# Mutating a minibinder against CheW

The target is chemotaxis protein CheW from a Clostridiaceae bacterium.

Target sequence: MADQTSEAKKYLVFKLEEDEFGIEIGKISTIIEKDMEITRVPKQPAFLKGVINLRGEIIPVISLRLKFGLSDDVYNEDTRIIILKLDDLSIGLIVDSVAEVVELDDETTESVSNIAGEKSLEYLTGVGKADGRIITLLDLEKIVMLEESAT

Starting binder sequence: SYYERALIGMSRRDFQRWIRAFLHHQLADSPDEEDHRDVEALIEKMGESRVSNRGFVFLLEFLSGGAVERFFYLVN

The predicted pose of the binder on its target:
Amino acid sequence: MADQTSEAKKYLVFKLEEDEFGIEIGKISTIIEKDMEITRVPKQPAFLKGVINLRGEIIPVISLRLKFGLSDDVYNEDTRIIILKLDDLSIGLIVDSVAEVVELDDETTESVSNIAGEKSLEYLTGVGKADGRIITLLDLEKIVMLEESAT
Amino acid sequence: SYYERALIGMSRRDFQRWIRAFLHHQLADSPDEEDHRDVEALIEKMGESRVSNRGFVFLLEFLSGGAVERFFYLVN
């Protein structure tokens, strides 16, 4: 078998309950503690918690728990907001905790297929394996969409 | 676009009045006391920020799924 040069990428690993998830480091602007009030935006999906003011910038904040159909957030000292930079907009993701950065490459990742079930694959791009752990890799473009209608 | 240029060109005070009207319009079907407090808190947060009128239009369109454009043509 021909040995391919792996294109290693760094992922930030974070947790929701017992599960671990990964986001490419290149998509992350910063990670902050949840120690401020989130200003609600009326008549939005529950997963849109509201907006925060970070150094003069107004940033919408999404609950990944609620986006994934889990129980609501319980804020504590481990809670983090991962600030993503997407084109002209910064968006925050609330997570239970941030763990570490891992390197993954083609040999340690497996892309998901739409064959197994579209709903279970909606927010995933693949799965990474690191030190016996399974890390779910997220599709950030789908996660930050506030509109659910595809057609 | 025309509606964006019109909104961006407002004075900050006129822009905030317009945004307040927009947010209350979004509540029109079934507002409650908490919704009204949330609108005022959001306006206060926006007033404290350094985000330009252009930035607010972008943010509000993102949050509303295009409702800013629709409301602009409804009232203007």
């Amino acid at each position: 078998m021909a040995d391919q040069t792996s294109e290693a990428k760094k992922y930030l690993v974070f947790k929701l309950e017992e599960d671990e998830f990964g986001i490419e480091i290149g998509k992350i602007s910063t990670i902050i503690e949840k120690d401020m009030e989130i200003t609600r935006v009326p008549k939005q999906p529950a997963f849109l918690k509201g907006v925060i003011n970070l150094r003069g910038e107004i940033i919408p904040v999404i609950s990944l728990r609620l986006k994934f159909g889990l129980s609501d957030d319980v804020y504590n000292e481990d809670t983090r907001i991962i600030i993503l930079k997407l084109d002209d907009l910064s968006i925050g993701l609330i997570v239970d905790s941030v763990a570490e950065v891992v390197e993954l490459d083609d040999e340690t990742t497996e892309s998901v297929s739409n064959i197994a079930g579209e709903k279970s694959l909606e927010y995933l791009t693949g799965v990474g394996k690191a030190d016996g752990r399974i890390i779910t890799l997220l599709d950030l473009e789908k996660i930050v969409m506030l509109e659910e209608s595809a057609t | 676009s025309y509606y964006e240029r019109a909104l961006i060109g407002m004075s900050r005070r006129d822009f905030q009045r317009w945004i307040r009207a927009f947010l209350h319009h979004q509540l029109a079907d079934s507002p409650d006391e908490e919704d009204h407090r949330d609108v005022e808190a959001l306006i206060e947060k926006m007033g404290e920020s350094r985000v330009s009128n252009r930035g607010f239009v972008f943010l509000l369109e993102f949050l509303s799924g295009g409702a800013v454009e629709r409301f602009f043509y409804l009232v203007n």

Structures and outcomes alike are computed rather than measured, with each mutation's effect inferred from the modelled interface.

Trial 1. What does Q26W/R50H/F62H do to the starting binder, our first baseline? Prediction: The set is neutral, so the baseline stays. W26 rests against CheW's K43, which the glutamine only grazes. However, H50 loses the arginine's backbone hydrogen bond to target G56, and the more polar H62 leaves the target's hydrophobic P60, L89 and I91. The whole binder also shifts, and gains and losses may offset each other.

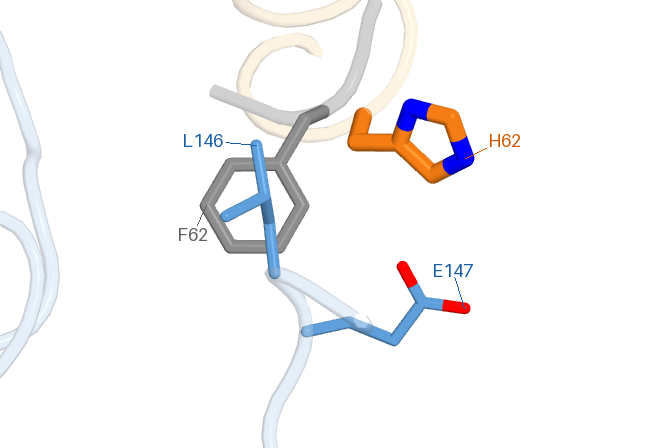
F62H near CheW's L146 and E147, with the old binder laid onto the new pose, the old side chain gray, the new one orange and target residues blue. Here and below, any dashes link polar atoms that lie close in one sampled model; the text goes by what most predictions agree on, which may be fewer bonds.

Trial 2. How does L42P, in the binder's third helix, fare? Prediction: It binds worse in the model and is dropped. The leucine lies against CheW's T39, whereas the variant cannot be placed reliably. Proline lacks the backbone hydrogen that helices use to hold their shape, so a distorted helix is a plausible cause.

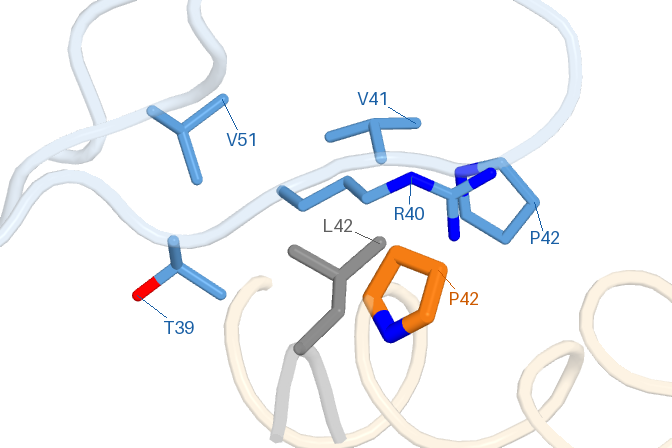
L42P beside CheW's T39, V41 and V51.

Trial 3. What about L42F at the same position? Prediction: This too is deleterious, and leucine stays. No dependable pose shows what becomes of the contact with target T39. Phenylalanine is hydrophobic and compatible with a helix, so the result suggests that size or shape also matters here.

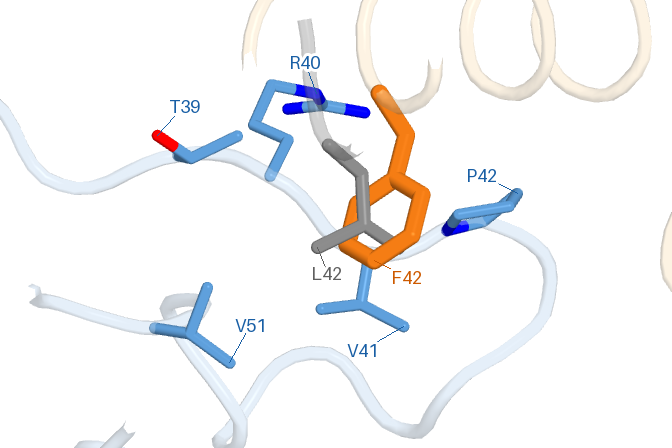
L42F with CheW's T39, V41 and V51.

Trial 4. Does L63V, in the binder's fourth helix, change anything? Prediction: Binding is expected to be about the same, and the mutation is not kept. Like leucine, valine touches CheW's V41 and L48 and hydrogen-bonds through its backbone to target Q44. It also meets target L146. A somewhat smaller hydrophobic side chain seems able to do the same job.

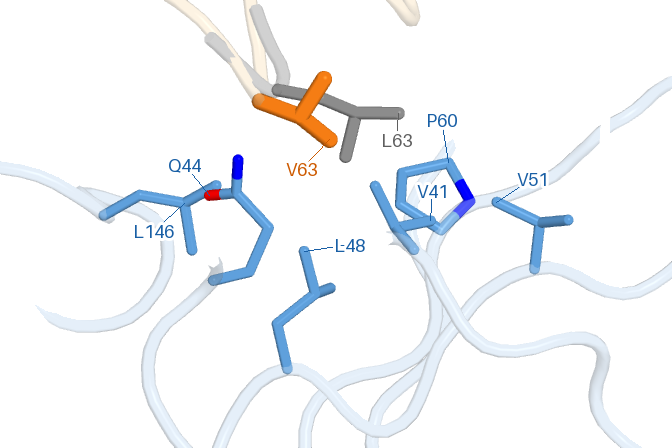
L63V among CheW's V41, Q44, L48 and L146.

Trial 5. What happens with S49F in the loop before the binder's fourth helix? Prediction: The effect is neutral, leaving the baseline as it is. Serine sits against CheW's I58, but the variant's placement is uncertain, so we cannot say whether the ring finds a partner.

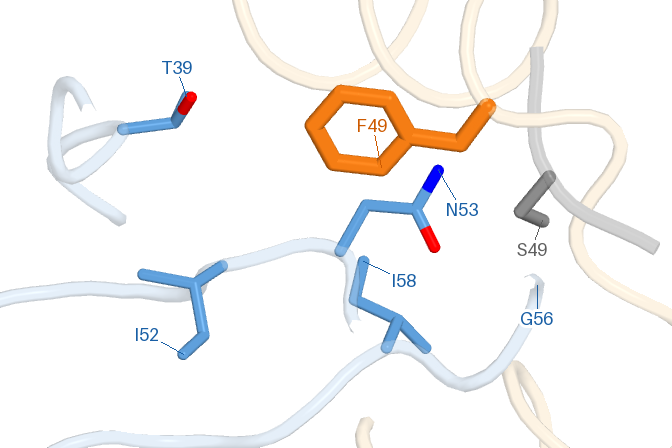
S49F near CheW's N53, G56 and I58.

Trial 6. And S49L? Prediction: Leucine is predicted to bind worse, so serine remains. Again there is no trustworthy pose to compare with serine's contact on target I58. Bulk alone is a poor explanation, since the larger phenylalanine is neutral, and the cause stays open.

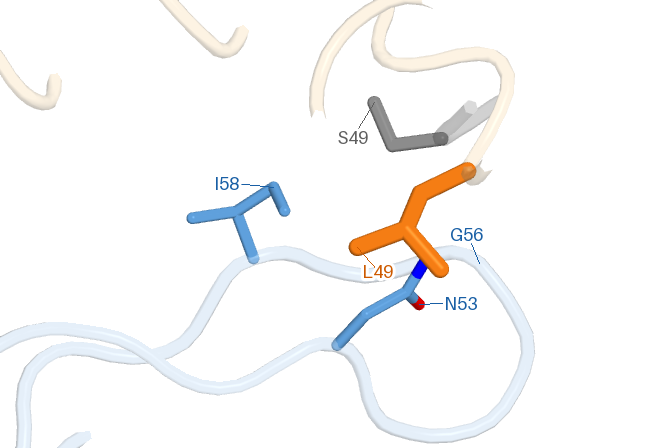
S49L laid onto the earlier design's pose, beside CheW's N53, G56 and I58.

Trial 7. How does A41V/E48D/F56Y compare? Prediction: It comes out about level and is not carried forward. In the baseline, these three binder residues only brush CheW's T39, N53 and I58, respectively. Such marginal contacts may leave little to lose, although the variant's own pose is too uncertain to confirm this.

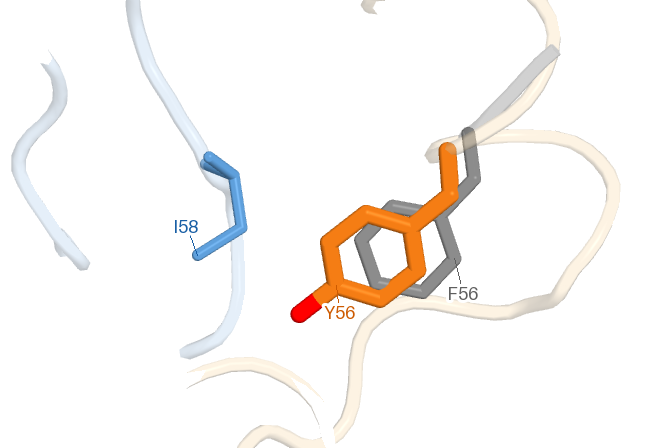
F56Y next to CheW's I58.

Trial 8. What does F62Y do in the binder's fourth helix? Prediction: It is predicted to bind far better and becomes the baseline. The ring keeps its contacts with CheW's P60, L89, I91 and L146, while the added hydroxyl hydrogen-bonds to the backbone of target V144. Tyrosine probably suits this site because it covers a hydrophobic patch and satisfies a polar backbone group beside it. Elsewhere, binder L59 gains contact with target V51, and binder R50 loses its backbone bond to target G56.

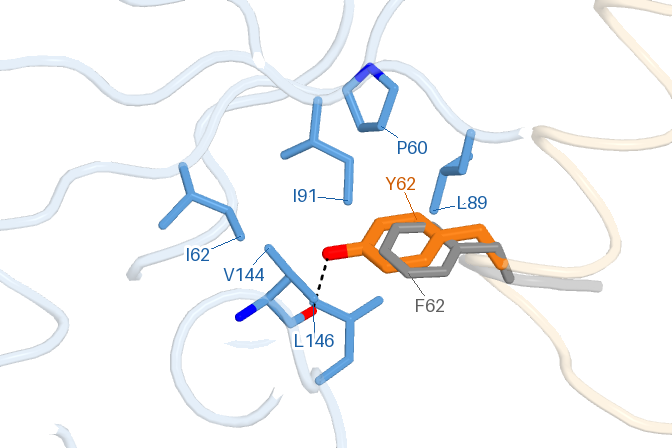
F62Y among CheW's P60, L89, I91, V144 and L146.

Trial 9. What follows from A41G/Y62F/L63G? Prediction: The set is strongly deleterious and is discarded. The model finds no reliable placement, but Y62F necessarily removes the hydroxyl that bonds to CheW's V144. L63G deletes a side chain that touches target V41 and Q44, and both glycines may loosen their helices. Undoing the tyrosine likely explains part of the loss.

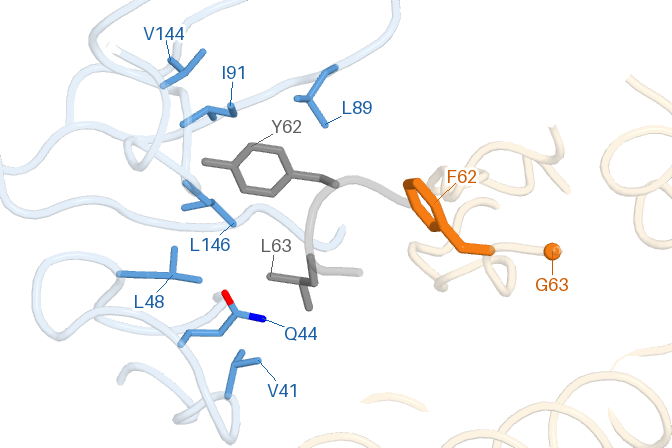
Y62F and L63G laid onto the earlier design's pose, with CheW's V41, Q44, L89 and V144.

Trial 10. Where does R50Q/L63S land? Prediction: Modelled binding is far worse, and the baseline holds. Binder R50 hardly reaches CheW's G56, while L63 leans on target V41 and Q44. A small polar serine may be a poor substitute there, but the variant's pose is unresolved and neither mutation is tested alone.

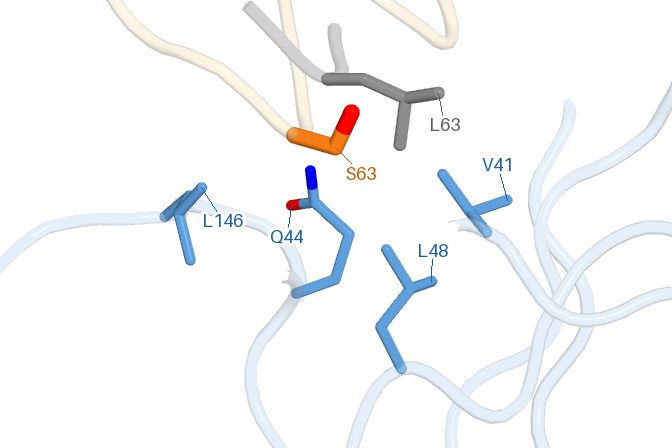
L63S near CheW's V41, Q44 and L48.

Trial 11. What is the effect of F56D/L63I? Prediction: The pair is strongly deleterious and is not kept. Binder F56 lies on CheW's I58 in the baseline, so aspartate could put a charge beside a hydrophobic side chain. Isoleucine may also fit against target V41 and Q44 differently from leucine, though the similarly branched valine is neutral in trial 4. Without a dependable pose, both ideas remain tentative.

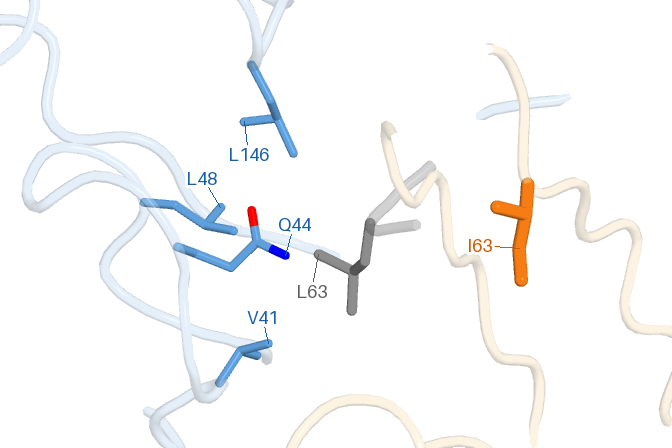
L63I laid onto the earlier design's pose, near CheW's V41, Q44 and L48.

Trial 12. How does the binder respond to E34D/R50F/F58I? Prediction: It is expected to bind worse, so the baseline is unchanged. The shorter D34 loses glutamate's salt bridge to CheW's R40, and I58 only skims target D88, where phenylalanine makes fuller contact. F50 restores the backbone hydrogen bond to target G56, which apparently does not make up the difference.

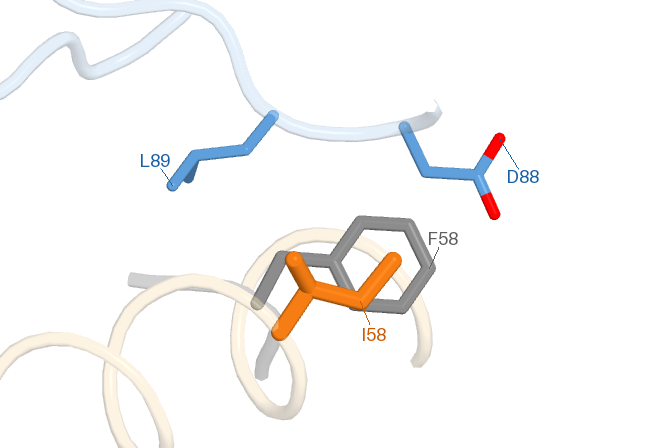
F58I beside CheW's D88 and L89.

Trial 13. What comes of L27Y/F58R/S64F? Prediction: The combination is strongly beneficial and becomes the baseline. In the binder's second helix, Y27 keeps leucine's contacts with CheW's P42 and K43 and adds a hydrogen bond to the P42 backbone. In the fourth, R58 forms a salt bridge with target D88, which phenylalanine cannot do, and F64 reaches target V41 where serine has no stable contact. Binder D32 and D35 also gain salt bridges to target K43. All three mutations look chemically suitable, but their shares cannot be separated.

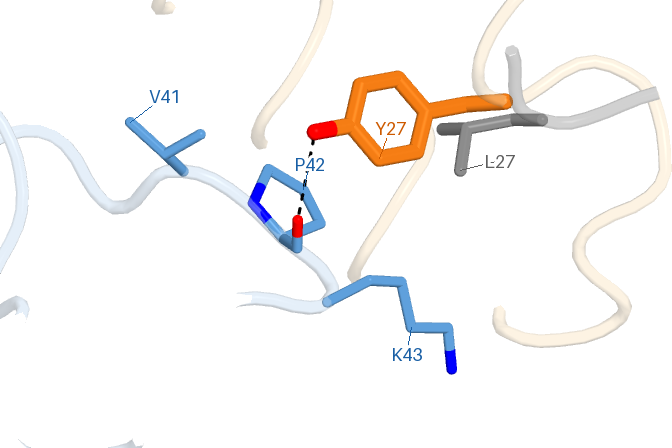
L27Y with CheW's V41, P42 and K43.

Trial 14. Does V39I/V51H make a difference? Prediction: The pair is neutral and is left behind. Binder I39 touches CheW's P42 just as valine does. H51 keeps the contacts with target E57 and I58 and adds hydrogen bonds to the backbones of target G56 and I58. Those bonds may only repay the cost of taking polar groups out of water.

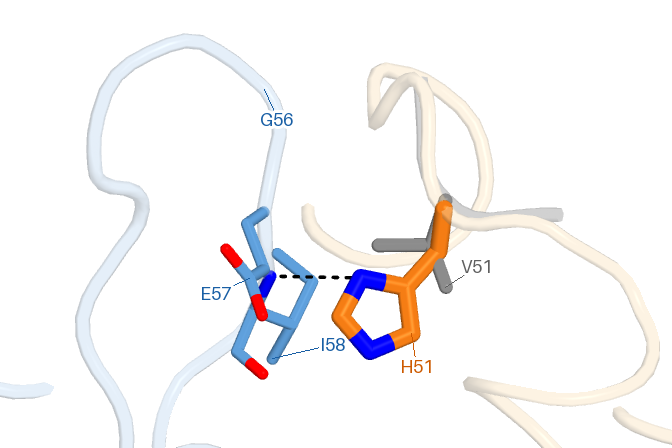
V51H alongside CheW's G56, E57 and I58.

Trial 15. How does S49V/L63Y/F64L turn out? Prediction: Far worse binding is expected, and the set is dropped. V49 retains serine's contact with CheW's I58. Y63 touches target V41, Q44, L48, G50, V51 and P60, and trades the hydrogen bond with Q44 for one to the G50 backbone. Meanwhile, L64 gives up phenylalanine's contact with target V41. That loss or crowding by the tyrosine could contribute, but the contacts do not readily explain so large a decline.

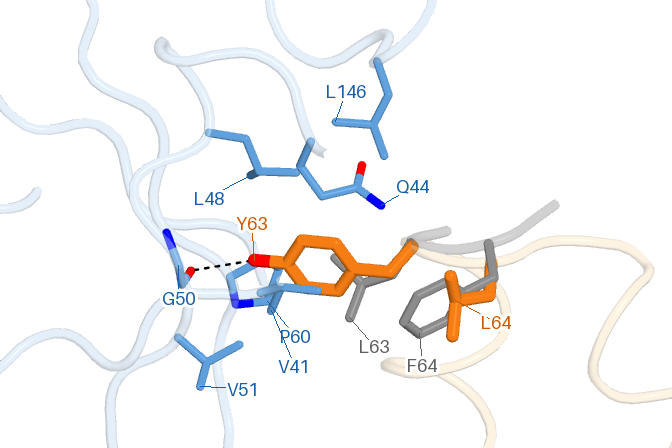
L63Y and F64L among CheW's V41, Q44, L48 and G50.

Trial 16. What about Y27A/L42Q? Prediction: This pair is strongly deleterious, so the baseline stands. Alanine loses the tyrosine's hydrogen bond to CheW's P42 and most of its packing against target P42 and K43. Binder Q42 exchanges leucine's contacts with target T39 and V41 for a hydrogen bond to the target's R40 backbone, and nearby salt bridges rearrange. Lost packing at either position could be responsible.

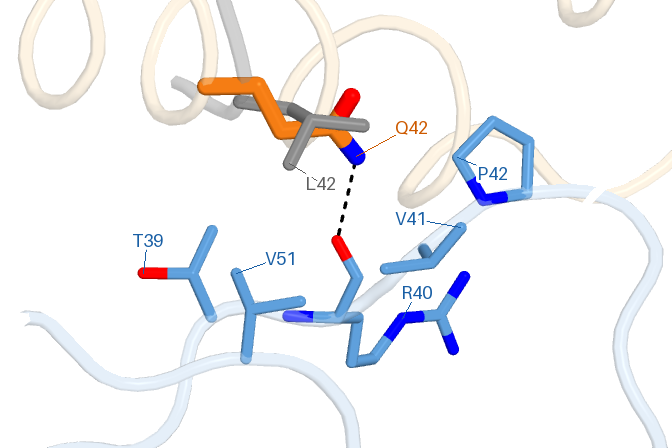
L42Q beside CheW's T39, R40 and V41.

Trial 17. What does K45A do in the binder's third helix? Prediction: Computed binding hardly changes, and lysine is retained. It hydrogen-bonds to CheW's T39 and lies along target T39, N53 and I58, while alanine only grazes the last two. Those contacts seem to bring little net benefit, perhaps because holding a flexible lysine in place has its own cost.

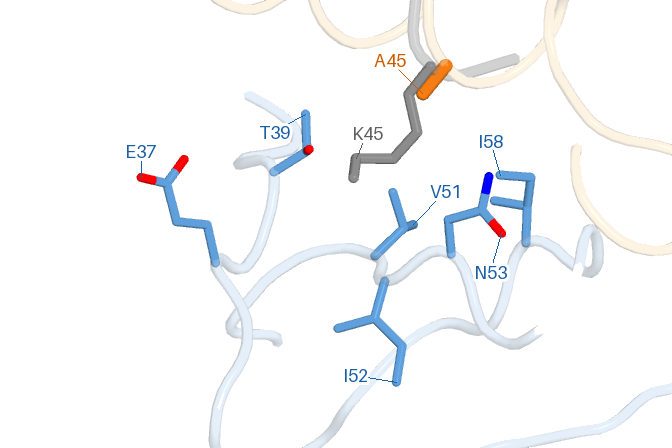
K45A near CheW's T39, N53 and I58.

Trial 18. How does G55Y/F56L, in the binder's fourth helix, fare? Prediction: It is predicted to bind better and becomes the baseline. Neither original residue has a stable target contact in the preceding baseline. Y55 now lies against CheW's E57, I58, D88 and L89 and hydrogen-bonds to the I58 backbone, while L56 only brushes target I58. The contacts point to tyrosine filling unused space, although no variant isolates it.

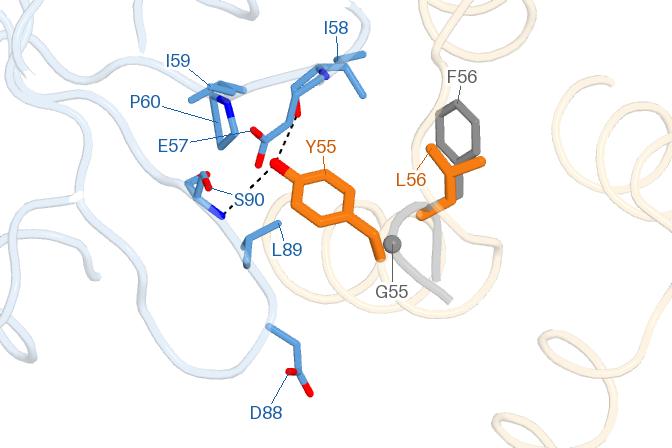
G55Y and F56L with CheW's E57, I58, D88 and L89.

Trial 19. What happens with E34R/D35N in the binder's third helix? Prediction: The result is neutral, and the pair is not adopted. Binder position 34 scarcely touches CheW's R40 with either charge. N35 still contacts target P42 but replaces the salt bridges to target R40 and K43 with a hydrogen bond to R40. Binder D32 also loses its bridge to target K43, suggesting that these charge pairs contribute little.

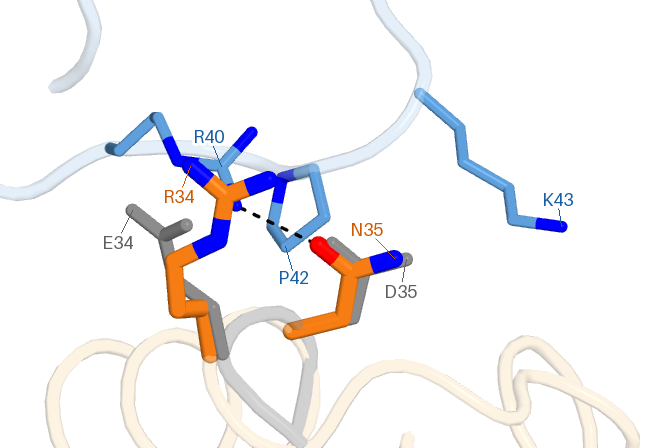
D35N and E34R near CheW's R40, P42 and K43.

The best design overall comes from trial 18. It carries L27Y/G55Y/F56L/F58R/F62Y/S64F, has a confidently modelled interface and is predicted to bind far better than the start.

Final binder sequence: SYYERALIGMSRRDFQRWIRAFLHHQYADSPDEEDHRDVEALIEKMGESRVSNRYLVRLLEYLFGGAVERFFYLVN

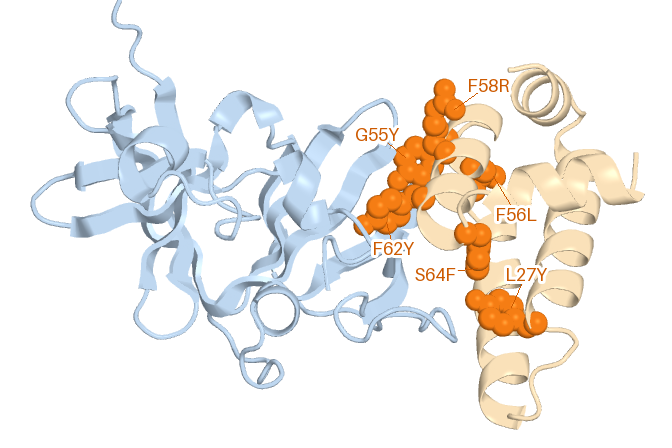
The whole final complex, with CheW pale blue, the binder pale orange and side chains that differ from the start as orange spheres.

What does CheW want from a binder? The predictions favor tyrosines that combine ring packing with a hydrogen bond to the target's backbone. The clearest case is binder Y62, tested alone, which covers CheW's P60, L89, I91 and L146 and bonds to V144. Binder Y27 and Y55 repeat the pattern at target P42 and I58, although each arrives with other mutations. The same caution applies to a positive side chain at binder position 58, near target D88, and an aromatic one at 64, against target V41.

The predictions also favor keeping leucine at binder position 42 and a modest hydrophobic side chain, leucine or valine, at 63. Acidic binder residues at 32, 35 and 38 complement CheW's R40 and K43, but the salt bridges from 32 and 35 appear dispensable, as does the binder's K45 side chain.

The substitutions to avoid in the binder, by these predictions, are proline or phenylalanine at 42 and leucine at 49. Glycine, serine, isoleucine or tyrosine at 63, alanine at 27, glutamine at 42 and aspartate at 56 are suspect too, though they appear only in deleterious combinations. Extra contacts alone do not guarantee better predicted binding, and the favored designs add them while keeping the packing at binder positions 27 and 62.